# Shaping a nanobody against a Rhodobacterales polyketide cyclase

The starting design is a nanobody (VHH) that sits on its target, a polyketide cyclase from Rhodobacterales, mainly through its CDR3 loop.

Target sequence: MHTPFDPHRPMRSWVATLDQLSLSDEAGDAEVTATLPPVFRRMYPEFRRHHVVSPEGQSFDSFRGYIRGLDATLPTMDDLETAPELCRWSLVRRPASAYCQLTGYVTGHPQLDWGSPVVTSTVFRIGPGLQWARTWSRFYRLTEYDPTILERMHATGVISRDAQMVQID

Starting nanobody: QVQLVETGGGLVQAGGSLRLSCATSGFTFSEKDMGWYRQAPGKERELVASITTGGSTNYADSVKGRFTISRDNAKNTISLEMNSLKPDDTAVYYCNIFDHDVIQLGNWGQGTQVTVSS

A model of the two together, with the target as the first chain:
Amino acid sequence: MHTPFDPHRPMRSWVATLDQLSLSDEAGDAEVTATLPPVFRRMYPEFRRHHVVSPEGQSFDSFRGYIRGLDATLPTMDDLETAPELCRWSLVRRPASAYCQLTGYVTGHPQLDWGSPVVTSTVFRIGPGLQWARTWSRFYRLTEYDPTILERMHATGVISRDAQMVQID
Amino acid sequence: QVQLVETGGGLVQAGGSLRLSCATSGFTFSEKDMGWYRQAPGKERELVASITTGGSTNYADSVKGRFTISRDNAKNTISLEMNSLKPDDTAVYYCNIFDHDVIQLGNWGQGTQVTVSS
């Protein structure tokens, strides 16, 4: 039985799939990558570059725990106070994609501090009341939801033409 | 106002070399990770190389070992040294701020054309 799609937890079914997998403690990065669902294959090398993993070869279990945390962990007050803000935003997905992204205008971003139009990495969670989101890399504070922004983002070339709005309440 | 100005492109034969430069202004350059991107006709723009504020670099597999990214915080510039150029490297090259979480950026310069003849 498939987990129904929940736009507040777009990766929930994939996280559940990941939890069902087993790998040897001795599995190397190539074997881990080959076993992972395609949606996670690009994320695993990034995880490995940035996270300390036990010398006993627990890379897969560590990655699984990290992904579970992106889906499950609520932001602290400090997380939200330091998070960049994304305004005039929408949740989007390309038809062939197994994941969703956010588009909008960002401020207070550690790398982008002039209100850039952006498309984020994979969205794991959007909080109640549409107040925040968790992507692969960070929390965002969300402000003005704008389901019409996608037309502007298409027209300006910020986002792929086949990206479609994902409805969220 | 943010400005990104790419220079150094041109026509070069396969196996040749070019050095691209990017002059930036309107932001605190030393605090930003930076990247070089390229876009061939009919293709999406892709990251070619990135360099962090601490000087750590990463490269696309297609250019690794042939391209070198560098930065000069005193001059607010980044550069891309391109060696052993191939026809497949033909594209417009752009610089911009790099961030792991942001897939698409909306503020681009004019770019500089690199054409590699066979």
């Amino acid at each position: 039985m498939h987990t129904p799609f929940d736009p507040h937890r777009p990766m929930r079914s994939w996280v559940a799939t990941l939890d069902q997998l087993s790998l040897s403690d001795e599995a190397g990065d190539a074997e881990v990558t080959a076993t992972l669902p395609p949606v996670f294959r690009r994320m695993y090398p990034e995880f490995r570059r940035h996270h300390v993993v036990s010398p006993e070869g627990q890379s897969f279990d560590s990655f699984r725990g990290y992904i579970r945390g992106l889906d499950a962990t609520l932001p602290t007050m400090d997380d939200l106070e330091t998070a960049p803000e994304l305004c005039r935003w929408s949740l989007v997905r390309r038809p062939a994609s197994a994941y969703c992204q956010l588009t909008g205008y960002v401020t207070g971003h550690p790398q982008l501090d002039w209100g850039s139009p952006v498309v984020t990495s994979t969205v794991f969670r959007i909080g109640p009341g549409l107040q925040w989101a968790r992507t692969w890399s960070r929390f965002y504070r969300l402000t003005e939801y704008d389901p019409t922004i996608l037309e502007r983002m298409h027209a300006t070339g910020v986002i792929s033409r086949d990206a479609q709005m994902v409805q969220i309440d | 106002q943010v400005q990104l100005v790419e220079t150094g492109g041109g026509l070069v034969q396969a196996g040749g070399s070019l050095r691209l430069s990017c002059a930036t202004s309107g932001f605190t350059f030393s605090e930003k990770d930076m990247g070089w991107y390229r876009q061939a006709p009919g293709k999406e723009r892709e990251l070619v190389a990135s360099i962090t504020t601490g000087g750590s670099t990463n490269y696309a597999d297609s250019v690794k070992g042939r391209f070198t990214i560098s930065r000069d915080n005193a001059k607010n510039t980044i550069s891309l040294e391109m060696n052993s150029l191939k026809p497949d490297d033909t594209a417009v090259y752009y610089c911009n701020i790099f961030d792991h979480d942001v897939i698409q950026l909306g503020n681009w310069g004019q770019g500089t054309q690199v054409t590699v003849s066979s």

Residues are numbered sequentially along each chain, without an antibody numbering scheme. CDR3 pairs backbone to backbone with the target's Pro117, Val119 and Ser121, while CDR1 rests against the target loop carrying Gln111 and Trp114.

Nothing here has been assayed: the structures and all effects on binding are computed. Each mutant is compared with the baseline, the best design up to that point.

## 1. V102F

Is binding to the target diminished in the V102F mutant?

Prediction: Yes, diminished. Val102, in the binder's CDR3, nestles against the target's His109, Leu112 and Val118. With phenylalanine there, the model cannot place the binder reliably. The ring is probably too bulky for this space.

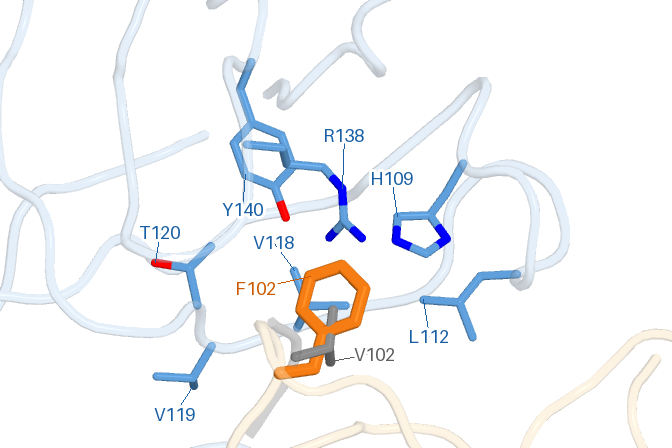
V102F beside the target's His109, Leu112 and Val118, with the old side chain gray, the new one orange and target residues blue. Throughout, dashed lines are the polar contacts of just the one model drawn; the description keeps to bonds found in a majority of the models.

## 2. D101Q

Is the D101Q mutant a poorer binder than the baseline?

Prediction: Yes, a far poorer one. The binder's Asp101, in CDR3, hydrogen bonds to the target's Ser121, Thr135, Ser137 and Tyr140 and lies against Arg138. Glutamine gives no dependable pose. Longer and uncharged, it presumably cannot reproduce the fit of a short carboxylate among these hydroxyl groups.

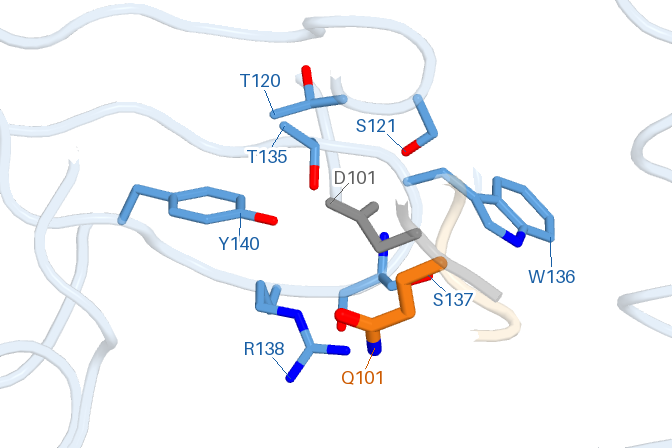
D101Q laid onto the baseline's pose, among the target's Ser121, Thr135, Ser137 and Tyr140.

## 3. D101T

Would the nanobody bind better or worse after D101T?

Prediction: Much worse. Threonine is short and polar, yet the model again finds no convincing arrangement. Compactness alone seems insufficient: a lone hydroxyl is a poor stand-in for aspartate's charged oxygens, each able to accept hydrogen bonds from the target.

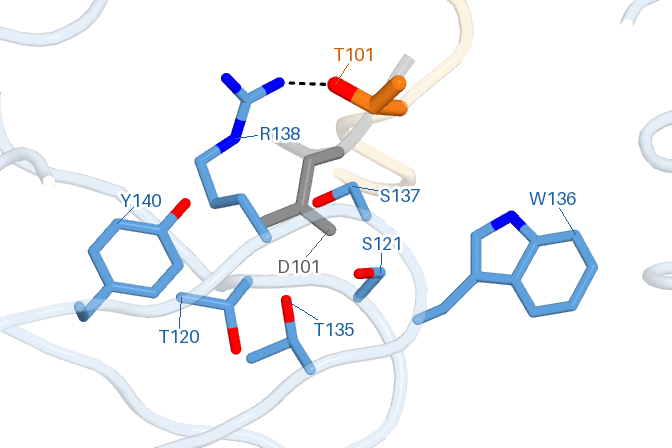
D101T with the target's Ser121, Thr135, Ser137 and Tyr140.

## 4. D33Y

Is the interaction with the target likely to be reinforced by D33Y?

Prediction: No, it is likely left as is. Asp33, in the binder's CDR1, touches the target's Gln111 and hydrogen bonds to it through its own backbone. Tyrosine preserves both contacts, as is plausible for a bond that does not use the side chain.

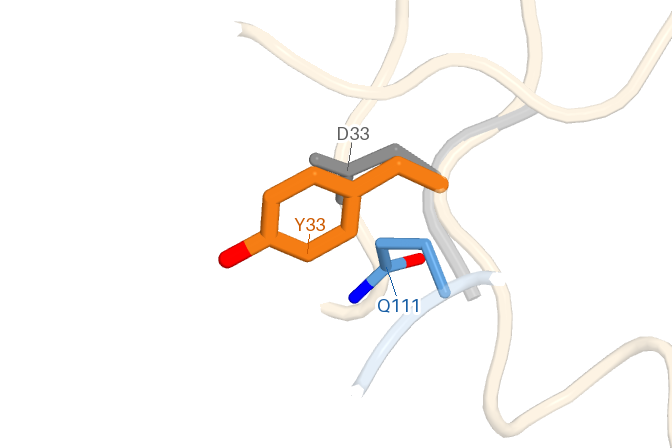
D33Y next to the target's Gln111.

## 5. N107T

Does N107T diminish binding to the target?

Prediction: Yes, it does. The binder's Asn107, at the end of CDR3, hydrogen bonds to the target's Ser116. The threonine mutant has no trustworthy pose. Its shorter side chain may fail to reach the serine, or its branching may disturb the loop.

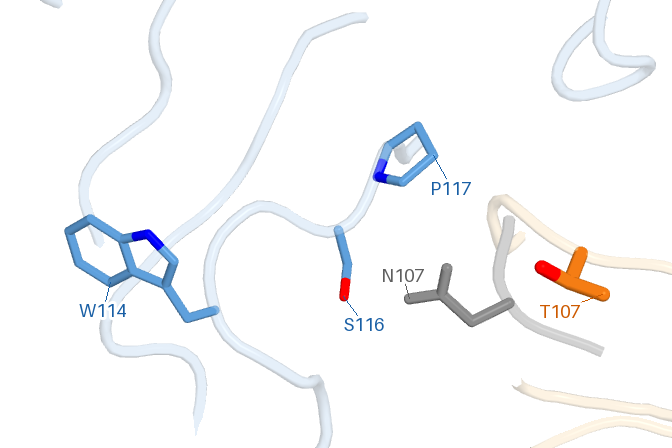
N107T near the target's Trp114, Ser116 and Pro117.

## 6. I97T

Does I97T make a poorer binder than the baseline?

Prediction: No, an equivalent one. Ile97, in the binder's CDR3, leans on the target's Gln111, Leu112 and Trp114. Threonine gives up that packing but hydrogen bonds to the backbone of Gln111, and the exchange appears to be about even. The baseline keeps isoleucine.

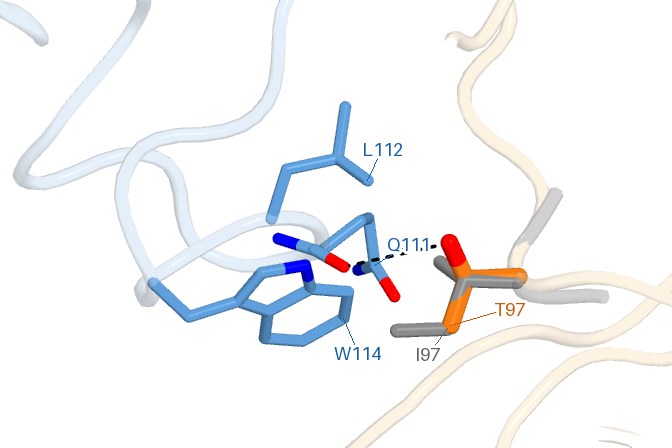
I97T facing the target's Gln111, Leu112 and Trp114.

## 7. D33Q

Would binding be better or worse after D33Q?

Prediction: Neither; it should be similar. Glutamine retains the backbone hydrogen bond and the packing that the binder's Asp33 has with the target's Gln111. Removing the charge while lengthening the side chain brings no evident gain, so aspartate stays in the baseline.

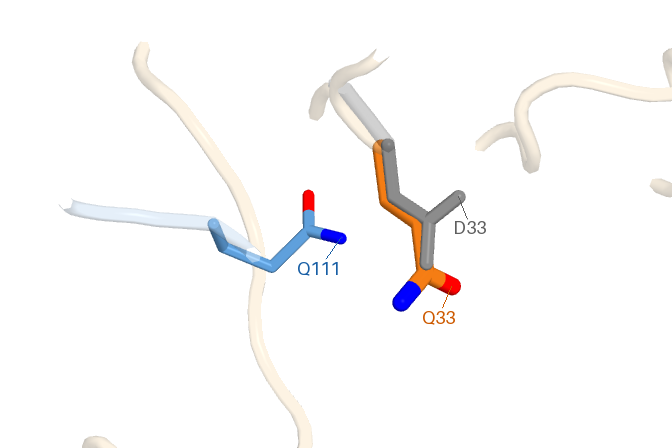
D33Q alongside the target's Gln111.

## 8. Q104L

Is Q104L likely to reinforce the interaction?

Prediction: Yes, it is likely reinforced. The binder's Gln104, in CDR3, pairs with the backbone of the target's Val119 and lies against Val119 and Val158. Leucine instead contacts the target's Leu112. Its neighbours adjust too: the binder's Val102 gains the target's Thr120, and the binder's Leu105 now touches Pro117 and pairs with its backbone.

The loop seems to have reseated, giving a nonpolar side chain a nonpolar partner, so the benefit may extend beyond the substituted residue. Q104L enters the baseline.

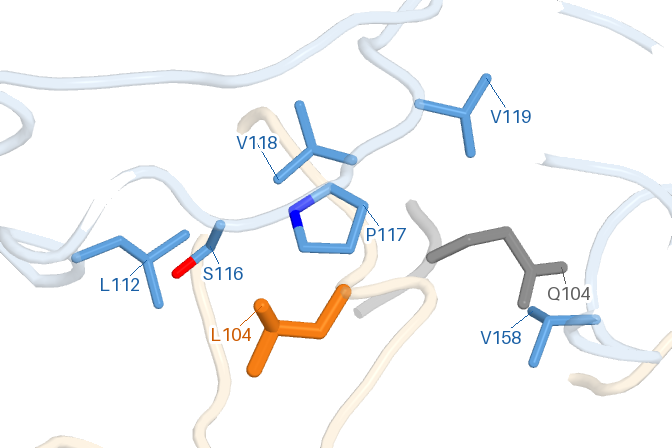
Q104L with the target's Leu112, Pro117, Val119 and Val158.

## 9. D101L

Is binding diminished in the D101L mutant?

Prediction: Yes, greatly. In the new baseline, the binder's Asp101 still bonds to the target's Ser121, Thr135, Ser137 and Tyr140. Leucine branches much as aspartate does, but its side chain cannot hydrogen bond, and no reliable pose emerges. Together with glutamine and threonine, this suggests that the site wants the short carboxylate itself.

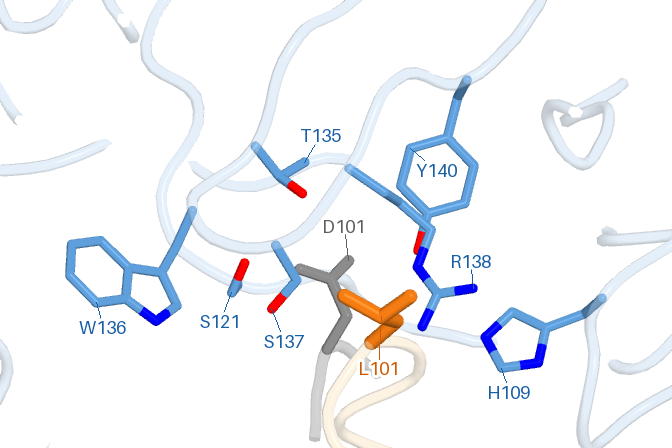
D101L laid onto the baseline's pose, among the target's Ser121, Thr135, Ser137 and Tyr140.

## 10. V102I

Is the V102I mutant a poorer binder than the baseline?

Prediction: Yes, a poorer binder. The binder's Val102 now sits against the target's Leu112, Val118 and Thr120. Isoleucine keeps Val118 but trades the others for the target's Val106, His109 and Tyr140, while the binder's Asp99 loses its packing on Gln111. As with phenylalanine, extra bulk appears to unsettle a snug fit.

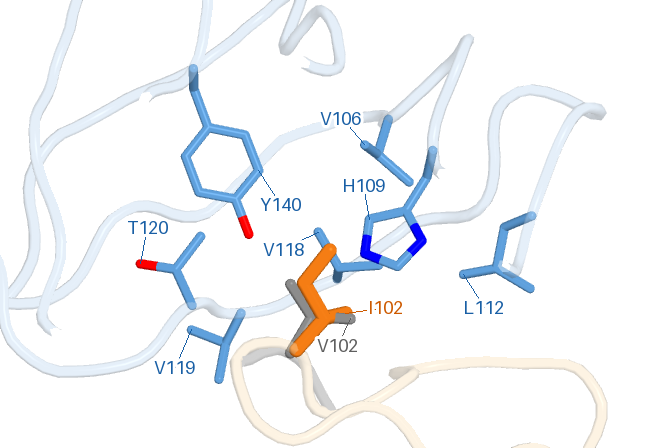
V102I surrounded by the target's Val106, His109, Leu112, Val118, Thr120 and Tyr140.

## 11. D99K

Would the nanobody bind better or worse after D99K?

Prediction: Worse. Asp99, in the binder's CDR3, forms a salt bridge with the target's Arg138 and a hydrogen bond with His109. Lysine forfeits both, though it bonds to the target's Gln111 and touches Leu112. The binder's Asp101 takes over the salt bridge but loses a hydrogen bond to Ser121, and the binder's Asp33 lets go of Gln111. Reversing the charge near an arginine probably drives this reshuffling.

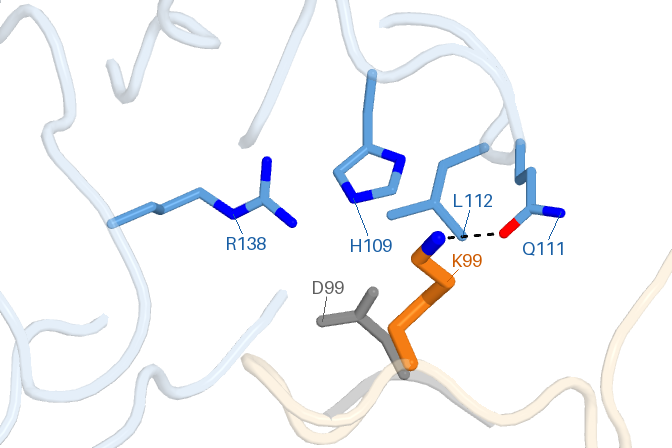
D99K with the target's His109, Gln111, Leu112 and Arg138.

## 12. F98P

Is the interaction likely to be reinforced by F98P?

Prediction: No, it is likely to be severely undermined. Phe98, in the binder's CDR3, only grazes the target's Gln111, so lost contacts hardly explain why the proline mutant cannot be placed with confidence. Proline restricts the backbone and removes its amide hydrogen, which may distort the loop.

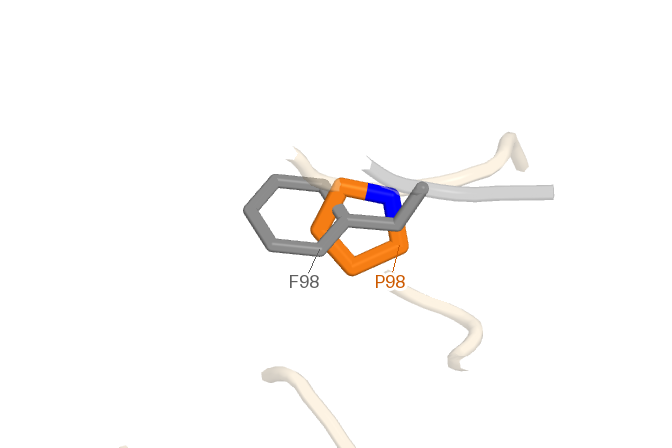
F98P, with no target residue close enough to be drawn.

## 13. L105F

Does L105F diminish binding to the target?

Prediction: Yes, binding is diminished. The binder's Leu105, in CDR3, occupies a largely nonpolar patch formed by the target's Pro117, Val118, Val119, Met153, Thr156 and Val158. Phenylalanine keeps all of these and adds Ile159, while the binder's Asp99 loses its packing on Gln111. The local contacts do not explain the decline, although a rigid ring may fit less comfortably.

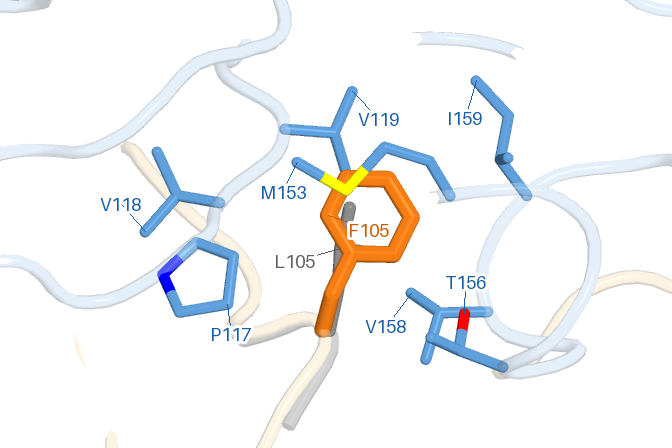
L105F against the target's Pro117, Val119, Met153, Val158 and Ile159.

## 14. K32F

Does K32F make a poorer binder than the baseline?

Prediction: Yes, a much poorer one. In this baseline, Lys32 of the binder's CDR1 only brushes the target's Gln111, yet phenylalanine leaves the pose in doubt. So slight a contact cannot account for the drop. A bulky, uncharged ring might crowd the target loop or reshape CDR1.

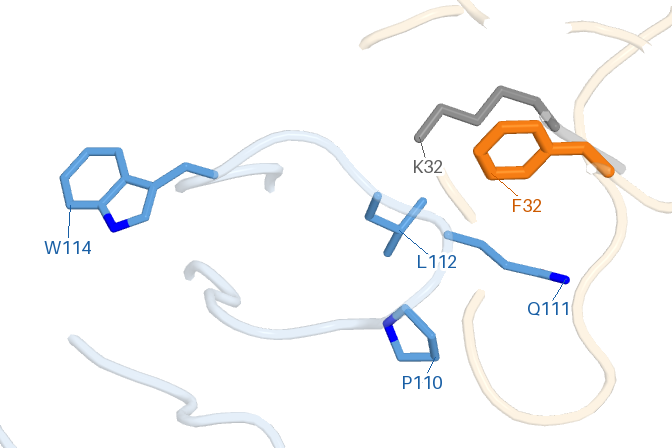
K32F near the target's Pro110, Gln111, Leu112 and Trp114.

## 15. D33N

Would binding be better or worse after D33N?

Prediction: Better. Asparagine keeps the backbone hydrogen bond and packing of the binder's Asp33 with the target's Gln111. Elsewhere, the binder's Asp99 loses its packing on Gln111, and the binder's Lys64 approaches the like-charged target Arg49. These changes do not explain the gain. Nor does losing the charge alone, since tyrosine and glutamine made little difference on the earlier baseline. D33N is carried forward.

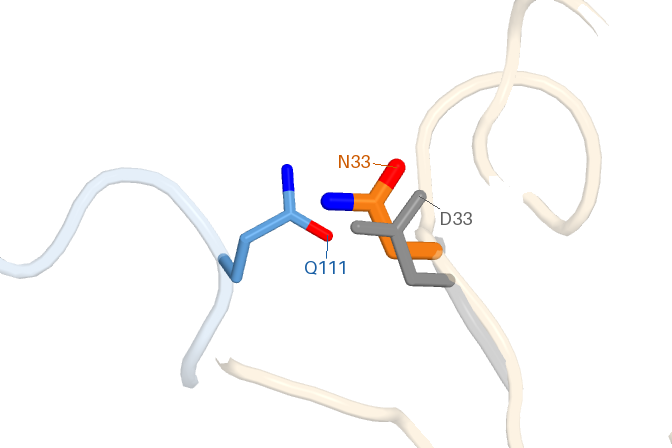
D33N beside the target's Gln111.

## 16. L105I

Is L105I likely to reinforce the interaction?

Prediction: Yes, it is likely reinforced. Like the binder's Leu105, isoleucine pairs with the backbone of the target's Pro117 and contacts Val118, Met153 and Val158. Relative to this baseline, it adds Val119 and Ile159, and replaces packing on Thr156 with a hydrogen bond from its backbone. The binder's framework residues Arg45 and Trp108 also engage Thr156, while its Glu44 leaves the target's Ser160.

Isoleucine branches close to the backbone and favors an extended strand, which may suit this site better than leucine or phenylalanine. L105I is kept.

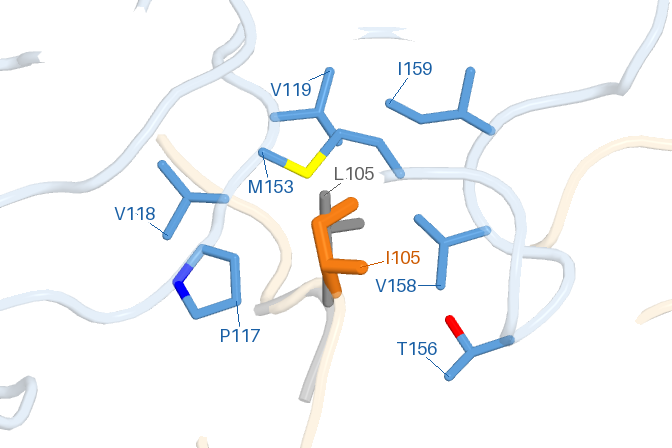
L105I against the target's Pro117, Val119, Met153, Thr156, Val158 and Ile159.

## What the target wants

The best design overall is D33N/Q104L/L105I. It is predicted to bind far better than the starting nanobody, and its interface is modelled with confidence.

Final nanobody: QVQLVETGGGLVQAGGSLRLSCATSGFTFSEKNMGWYRQAPGKERELVASITTGGSTNYADSVKGRFTISRDNAKNTISLEMNSLKPDDTAVYYCNIFDHDVILIGNWGQGTQVTVSS

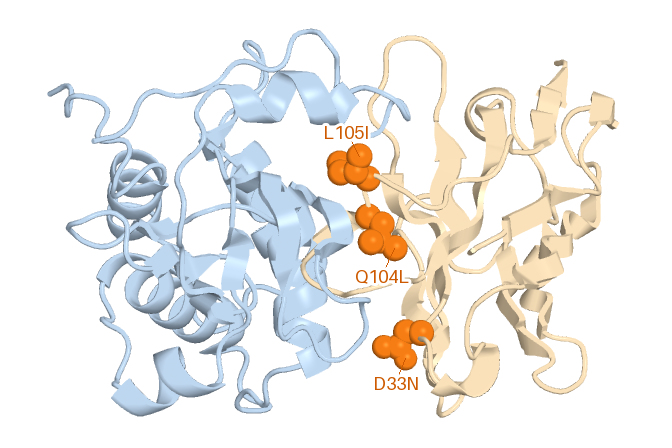
The final complex, with the target pale blue, the binder pale orange and side chains that differ from the start as orange spheres.

The predictions favor a CDR3 that pairs with the backbone of the target's Pro117, Val119 and Ser121, anchored by aspartates. The binder's Asp101 suits the hydroxyl groups of the target's Ser121, Thr135, Ser137 and Tyr140, and the binder's Asp99 complements His109 and Arg138.

Further along the binder, they favor aliphatic side chains of the appropriate shape: a small valine at 102, leucine at 104 against the target's Leu112, and isoleucine at 105 in the patch around Val119, Met153 and Val158. Binder position 33 tolerates variety, with asparagine faring best, and position 97 accepts isoleucine or threonine. Framework contacts with the target's Arg94 and Thr156 to Val158 complete the modelled interface, though no substitution tests them directly.

On the binder, the predictions argue against replacing Asp101, reversing the charge at 99, enlarging Val102, or putting phenylalanine at 32 or 105, proline at 98 or threonine at 107. Touching more of the target need not improve a design, and a residue that scarcely meets the target may still matter.